The target is a DinB superfamily protein from Ohtaekwangia.

Target sequence: MKRFLDTWDINNRINLLLLDSFTEEQFRKLLSGHRKADLTKHFVHIYNTRLLWLEQNDPTLANGLEKLNDHGLEKETLKEGLGKTGDAITQLIQKTMREGKVKSFSTPYEFLVFMISHEAQCRNKIVMTSISIMN

Starting nanobody, numbered sequentially along its chain: DVQLQESGGGLVQAGGSLRLSCAASGSIDSFNLVGWWRQAPGKEREFVARILNKTTKALADSVKGRFTISIDSAENTLALQMNRLKPEDTAVYYCFALSFGIYWGQGTQVTVSS

In silico complex, binder last:
């Protein structure tokens, strides 16, 4: 249990560090450019995907959390959302492993691996997009 | 953005069969997860079947043995074969895809009469 929660916590901390690595100016430039949604939309996708699985498996863990879009989104709102959904997914992981089941996935381990690997793919998109925009 | 278009819904008598199809504007093989959810009147949208990373299938207990999910790479479609249909299978069926975005189709009505 503890090692799986640590692995998830590390994954979420990497997302937060990546977000913090962009200045407010860089974040605003992405919102206003031809590809204004590309970088922010990948962070928004991470958040909305977490919300999807929370709502399917335990809607009470999603209380007070709403879908985000990338129009007019401030960096601090996104950071707060990633923190809150990160904590909510921690609680969902604990619940699903105690119960031995999770909807749409064969096991809680399949769910955890999917979440981590999918968010890693999203991070790669963010990094590659940021290189393109900053040059 | 990816667009998903369902087809194959309709009215069928209990015990009958239907085949749903979902066409995607992008390559269906590129999604991390593709599947079908359904929503009956007055109920929440519920999981029916999905394929994880092209290969790993799961179905809801209520449809195991009756429904089959598959990808047709040549046609670039996701299919749901529904056999031995029951009135409780009546719902709007939604195609779902997930990769770097969350995509839902508009839904297709399946109505199973007794």
């Amino acid at each position: 249990m503890k090692r799986f929660l640590d692995t998830w916590d590390i994954n979420n901390r990497i997302n937060l560090l990546l977000l913090d690595s962009f200045t407010e100016e860089q974040f605003r430039k992405l919102l206003s450019g031809h590809r204004k949604a590309d970088l922010t939309k990948h962070f928004v996708h991470i958040y909305n995907t977490r919300l999807l699985w929370l709502e399917q498996n335990d809607p009470t863990l999603a209380n007070g959390l709403e879908k985000l879009n990338d129009h007019g989104l401030e960096k601090e709102t996104l950071k707060e959302g990633l923190g809150k959904t990160g904590d909510a997914i921690t609680q969902l992981i604990q619940k699903t492993m105690r119960e031995g089941k999770v909807k749409s996935f064969s096991t809680p381990y399949e769910f955890l691996v999917f979440m981590i690997s999918h968010e890693a793919q999203c991070r790669n998109k963010i990094v590659m997009t940021s290189i393109s925009i900053m040059n | 953005d990816v667009q998903l278009q369902e087809s194959g819904g309709g009215l069928v008598q209990a015990g009958g069969s239907l085949r749903l199809s979902c066409a995607a504007s992008g390559s269906i093989d590129s999604f991390n997860l593709v599947g079908w959810w359904r929503q009956a009147p007055g109920k929440e949208r519920e999981f029916v079947a999905r394929i994880l990373n092209k290969t790993t299938k799961a179905l809801a207990d209520s449809v195991k043995g009756r429904f089959t999910i598959s990808i047709d790479s040549a046609e670039n479609t996701l299919a749901l074969q529904m056999n031995r249909l029951k009135p409780e299978d009546t719902a709007v069926y939604y195609c779902f895809a997930l990769s770097f975005g969350i995509y839902w189709g508009q839904g297709t009505q399946v109505t199973v009469s007794s």

All structures and binding outcomes described here are computed predictions, not measurements.

## F100Q

The starting nanobody is our first template, the design against which a candidate is judged. Its F100, in CDR3, rests against the target's Q121, C122 and K125. What happens when F100Q trades the ring for a polar amide?

Predicted binding is essentially unchanged, and the template stays. Of those partners, the glutamine keeps only K125, which suggests that the ring's contacts with Q121 and C122 are not essential in this design.

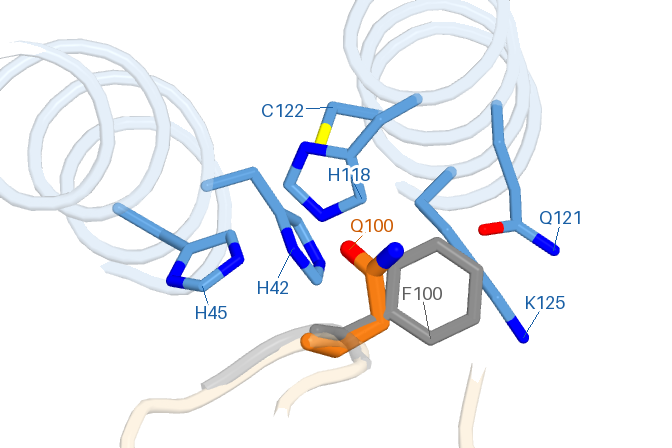
F100Q, with the old side chain in gray, the new one in orange, and target residues H42, H45, H118, Q121, C122 and K125 in blue. Each close-up shows one of several predicted models, with close polar atoms joined by dashes; only those that persist from model to model count as bonds in the text.

## G101M

Next along CDR3, G101 only grazes the target's H45. Can G101M make use of a long, flexible, hydrophobic side chain here?

The substitution is predicted to diminish binding sharply and is dropped. No reliable arrangement of the complex emerges, so there are no new contacts to read. Glycine takes little room and allows unusual backbone angles, and the loop may need either property.

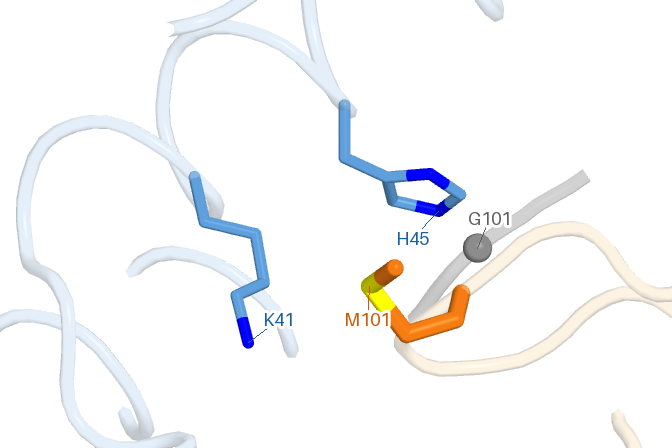
G101M beside the target's K41 and H45.

## F96Y and F100L

The binder's F96, also in CDR3, leans on target L52, while F100 covers target Q121, C122 and K125. How does a candidate fare when F96Y adds a hydroxyl and F100L supplies a smaller hydrophobic group?

It comes out far behind the template in the prediction, with no dependable placement on the target. A hydroxyl may be awkward beside a leucine, and the tolerance of F100Q makes that explanation tempting, but neither substitution is tested alone.

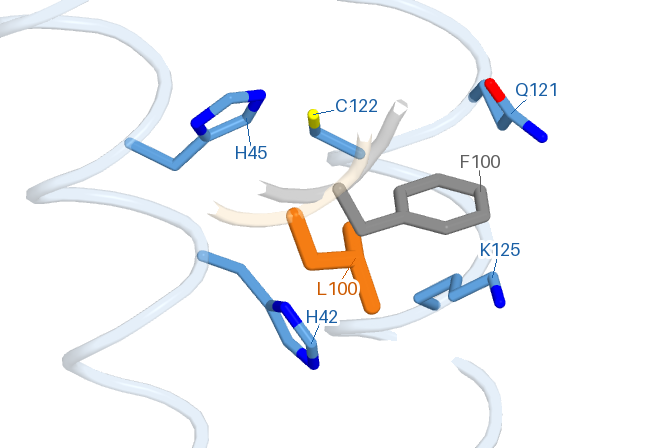
F100L among target residues H42, H45, Q121, C122 and K125.

## G101L

Return to the binder's G101 and its faint contact with target H45. Does the branched side chain of G101L behave differently from methionine?

Predicted binding is again greatly reduced, and the position of the nanobody is uncertain. Two differently shaped side chains give the same result, strengthening the inference that this part of CDR3 needs to be small or flexible.

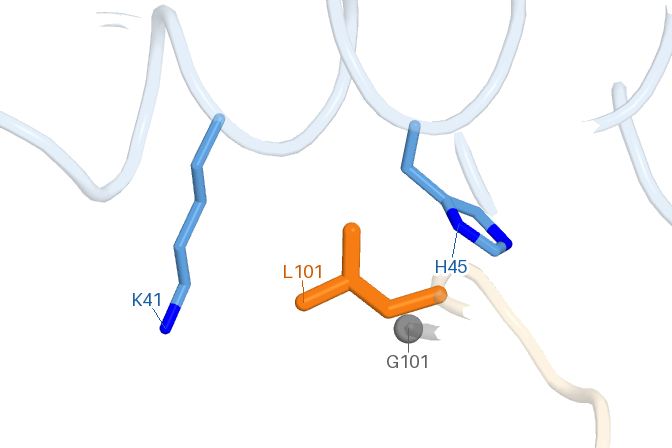
G101L laid onto the template's pose, near target K41 and H45.

## F96I and I102Y

In CDR3, F96 touches target L52 and I102 touches target N48. What if F96I removes a ring from the first site while I102Y adds one at the second?

The pair is predicted to impair binding and is set aside. The modelled complex is too uncertain to show why. Lost packing at position 96 and crowding at position 102 are both plausible.

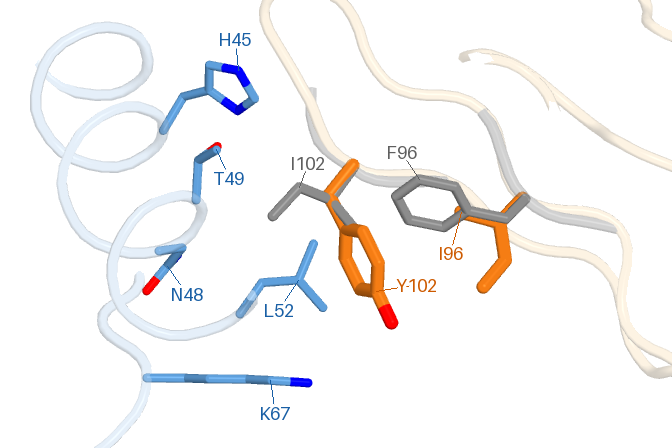
I102Y and F96I laid onto the template's pose, with target H45, N48, T49, L52 and K67.

## N32Q

Over in CDR1, N32 forms a hydrogen bond with the target's Q121. N32Q keeps the amide and extends it by one carbon. Does the extra reach matter?

The candidate is about level with the template in the prediction, so N32 stays. Glutamine keeps the bond to Q121 and adds one to target H118. The cost of ordering a longer side chain and stripping away its water may offset that gain.

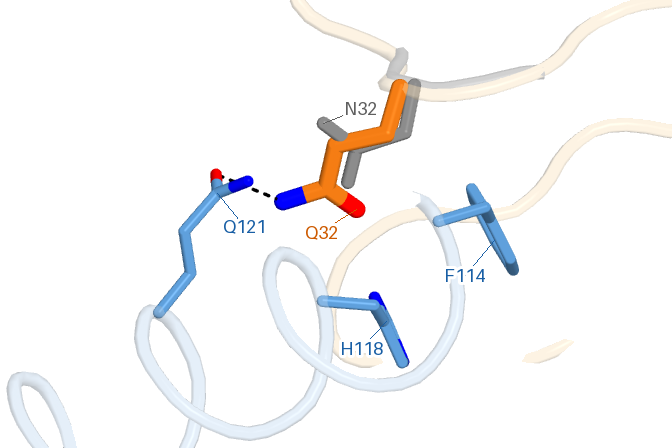
N32Q with the target's F114, H118 and Q121.

## I102N

The binder's I102 lies against N48, a polar residue on a target helix. What should we expect from I102N, which puts an amide of similar size in place of the hydrocarbon?

This substitution is predicted to boost binding greatly, and the candidate becomes the template. In place of the packing against N48, N102 makes a hydrogen bond to target T49. The likely reason for the gain is that asparagine offers this polar patch a bonding partner, which an isoleucine side chain cannot do.

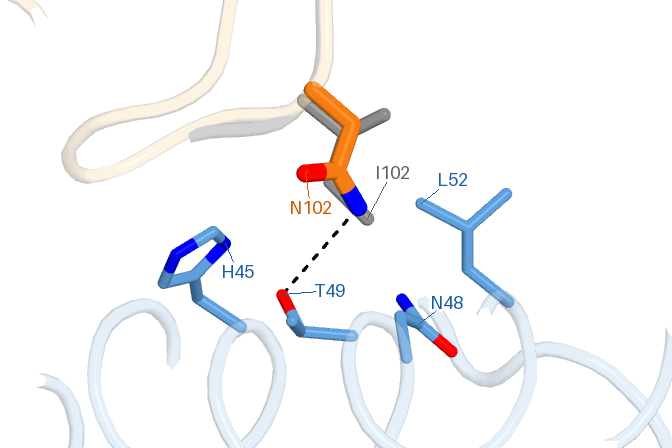
I102N beside target H45, N48, T49 and L52.

## K54G and L98I

K54, in CDR2, has no lasting contact with the target, whereas L98, in CDR3, sits against target F114 and H118. What follows when K54G removes a charged side chain and L98I moves a branch closer to the backbone?

Predicted binding is improved, and both substitutions join N102 in the template. I98 keeps F114 and H118 and also reaches target W53. In CDR1, N32 now packs against F114 and H118, and L33 against F114, although the framework's W37 loses a hydrogen bond to target Q56. A closer fit around the aromatic patch may explain the gain, but a contribution from K54G cannot be excluded.

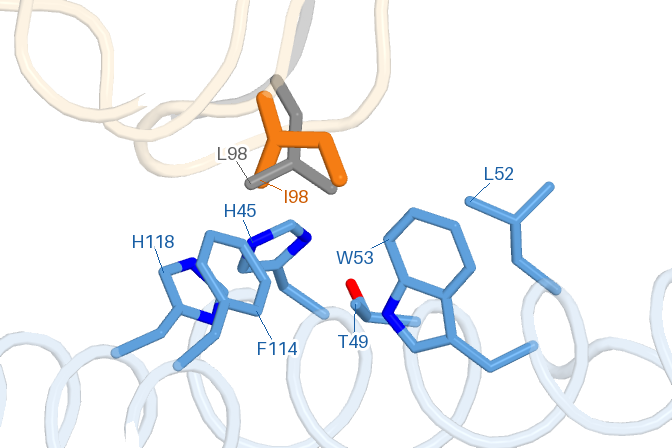
L98I among target H45, T49, L52, W53, F114 and H118.

## L52R and G101S

The binder's own L52, in CDR2, contacts target F105, E110 and F114, and G101 still brushes target H45. How do a positive charge from L52R and a small polar side chain from G101S work out together?

The candidate scores far below the template in the prediction. R52 forms a salt bridge with E110 and stays against F114, but loses F105. S101 merely skims target K41 and H45. Elsewhere in the binder, I98 loses F114 and W37 regains its bond to target Q56. Disturbed hydrophobic packing may outweigh the salt bridge, or replacing G101 may again be costly.

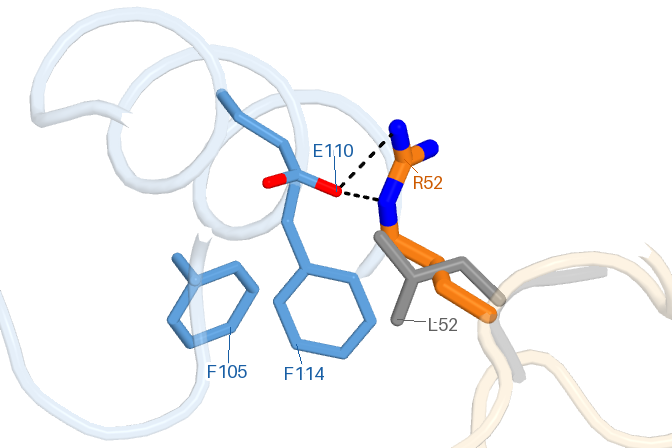
L52R with target F105, E110 and F114.

## N102S

The template's N102 is hydrogen-bonded to target T49. Can the hydroxyl introduced by N102S do the same job?

Predicted binding is much reduced, so asparagine remains. Serine makes no bond to T49 and has only a glancing contact with target H45. Polarity alone seems insufficient, since the side chain must also reach its partner.

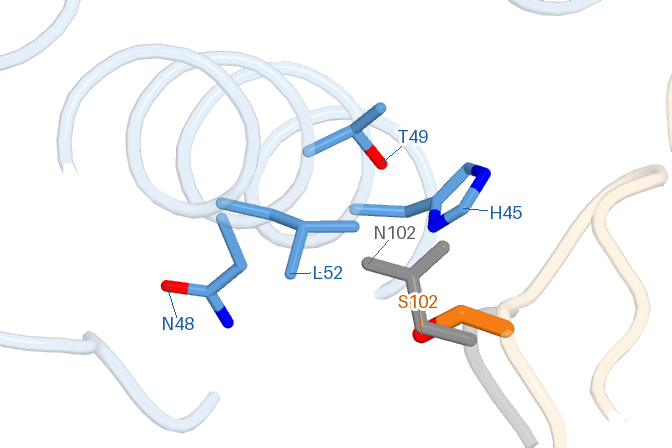
N102S near target H45, N48, T49 and L52.

## I98A

The binder's I98 nestles against target W53, F114 and H118. What is the effect of trimming it to a methyl group with I98A?

The substitution is predicted to impair binding severely, and no trustworthy pose results. Alanine probably leaves a gap among these rings that either leucine or isoleucine can at least partly fill.

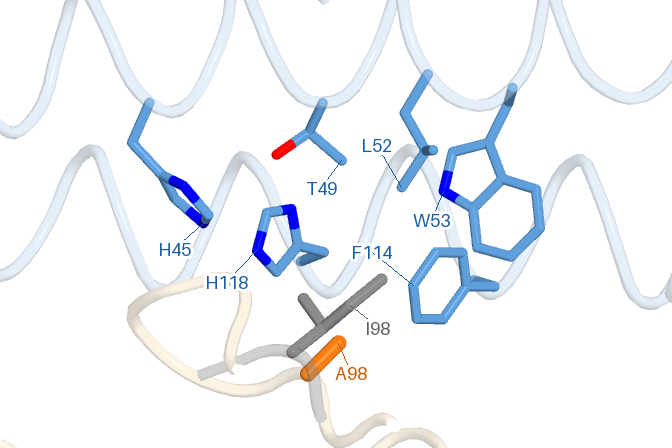
I98A with target H45, T49, L52, W53, F114 and H118.

## L33K and I98L

L33, in CDR1, shares target W53 and F114 with the binder's I98, which also meets H118. Suppose L33K brings in a charge while I98L restores the original leucine. Where does that candidate land?

It lands far behind the template in the prediction, without a well-defined complex. Earlier templates accommodate L98, so suspicion falls on the lysine, whose charge would be costly to bury. The paired substitutions leave that unproven.

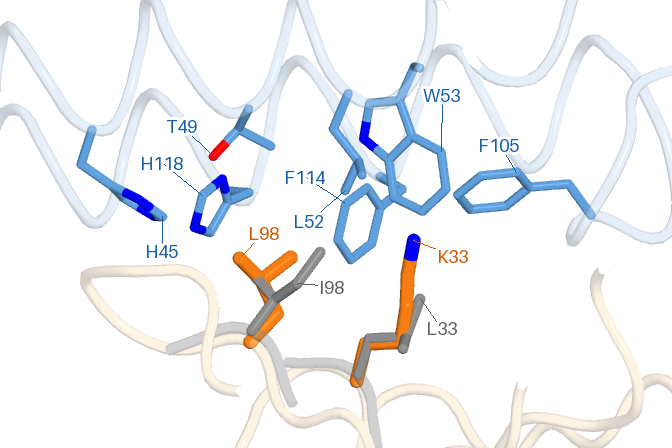
I98L and L33K laid onto the template's pose, with target residues including W53, F105, F114 and H118.

## T55G and S99G

T55, in CDR2, makes no consistent target contact, while S99, in CDR3, forms backbone hydrogen bonds with target H45 and H118. What happens when T55G and S99G remove both side chains?

Predicted binding is about the same, and the template is kept. G99 preserves the bonds, presumably because they need only the main chain. The binder's W37 gains a bond to target Q56, while its L52 loses touch with target F105.

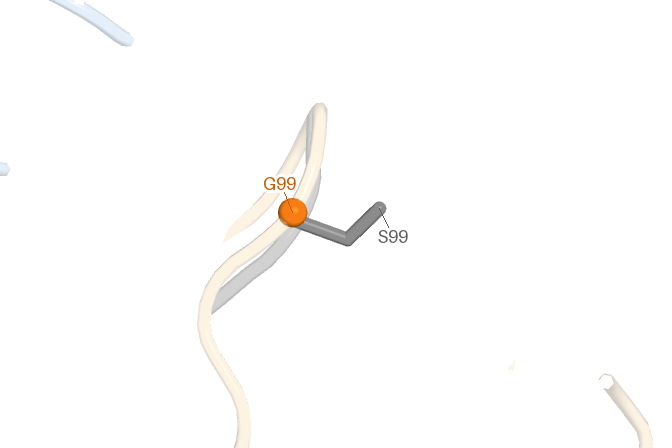
S99G, with no target residue close enough to be drawn.

## T55E and N102I

Again the binder's T55 has no steady partner, and its N102 bonds to target T49. How does adding a negative charge with T55E combine with restoring isoleucine through N102I?

Together they are predicted to diminish binding greatly. E55 finds no regular partner either, and I102 packs against target N48 and T49 without the hydrogen bond. Losing that bond is the likely cause, given the single substitutions at position 102, though the added charge may also matter.

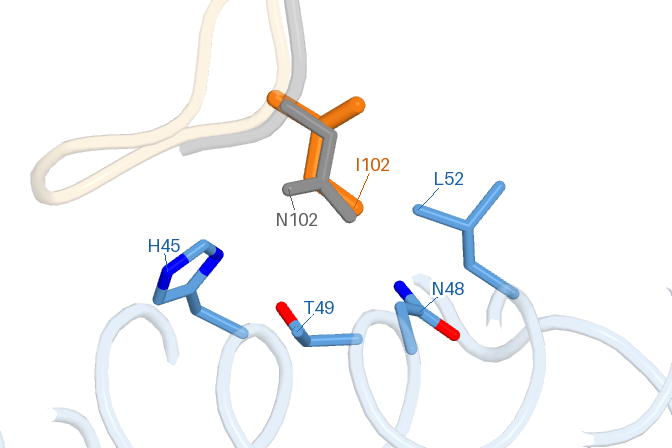
N102I beside target H45, N48, T49 and L52.

## N32H and F100N

The template's N32 touches target F114 and H118 and bonds to Q121, while its F100 now spans target H42, Q121, C122 and K125. What comes of adding a ring with N32H and removing one with F100N?

This candidate scores below the template in the prediction. H32 keeps the asparagine's contacts and adds packing against Q121, but N100 retains only K125, and the binder's S99 loses its backbone bond to target H118. A loosened CDR3 could be responsible, although the neutral F100Q result cautions against blaming the lost ring alone.

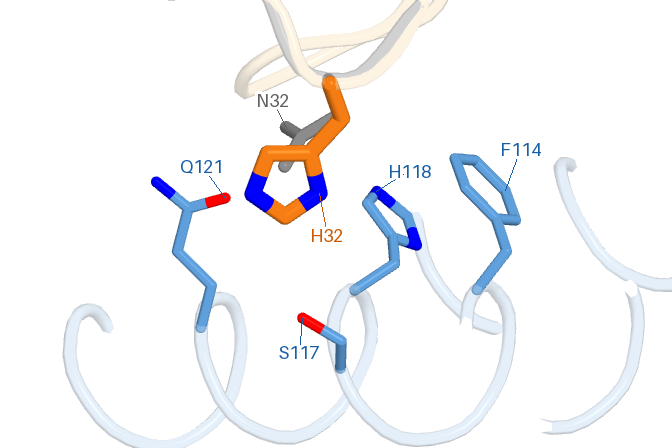
N32H with target F114, S117, H118 and Q121.

## N32W and R50K

While the binder's N32 engages target F114, H118 and Q121, its R50, in CDR2, bonds to the backbone of target S104 and forms a salt bridge with E110. What do the bulky N32W and the charge-preserving R50K do together?

Predicted binding is heavily reduced, and neither is kept. W32 lies against F114, H118 and Q121 but loses the hydrogen bond. K50 preserves the arginine's polar links and packs against target S104 and F105. Meanwhile, binder L52 loses F105 and binder I98 loses target W53. Tryptophan may be displacing its neighbors, but its effect cannot be separated from the lysine's.

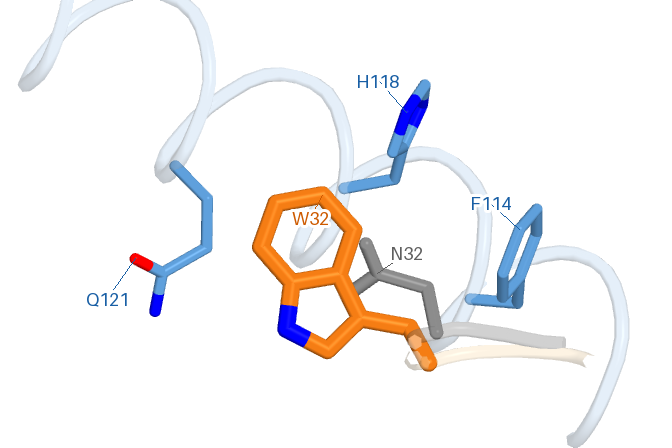
N32W against target F114, H118 and Q121.

## What the target wants

The best design overall carries K54G, L98I and I102N. It comes out far ahead of the starting nanobody in the prediction, with a confidently modelled interface.

Final sequence: DVQLQESGGGLVQAGGSLRLSCAASGSIDSFNLVGWWRQAPGKEREFVARILNGTTKALADSVKGRFTISIDSAENTLALQMNRLKPEDTAVYYCFAISFGNYWGQGTQVTVSS

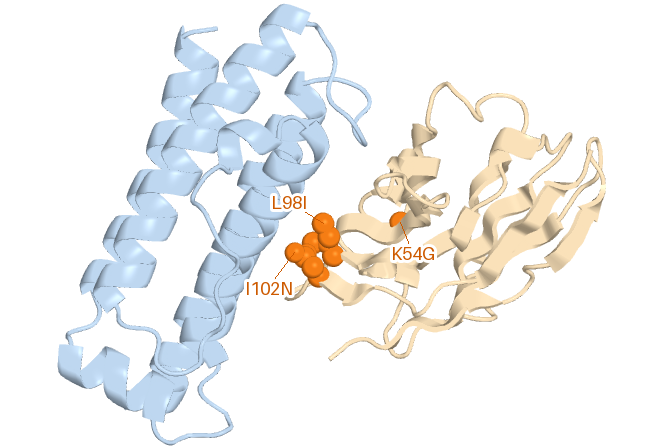
The whole final complex, with the target in pale blue, the binder in pale orange, and side chains that differ from the start as orange spheres.

The predictions favor a hydrophobic center with well-placed polar groups around it. The binder's L33 and I98 cover target W53 and F114, its L52 meets target F105 and F114, and its F96 rests on target L52. The clearest polar preference is for asparagine at binder position 102, within bonding reach of target T49. An amide at binder position 32 suits target Q121, and the positive R50 links to target S104 and E110, though it is never varied alone.

Within CDR3, position 99 appears to hold target H45 and H118 through its backbone, position 100 accepts phenylalanine or, in the starting design, glutamine, and position 101 is best left as glycine. The predictions argue against bulk at 101, a tiny side chain at 98, and serine or isoleucine at 102. More tentatively, because the evidence comes from paired substitutions, they also discourage positive charge at 33 or 52, tryptophan at 32, and replacing F96.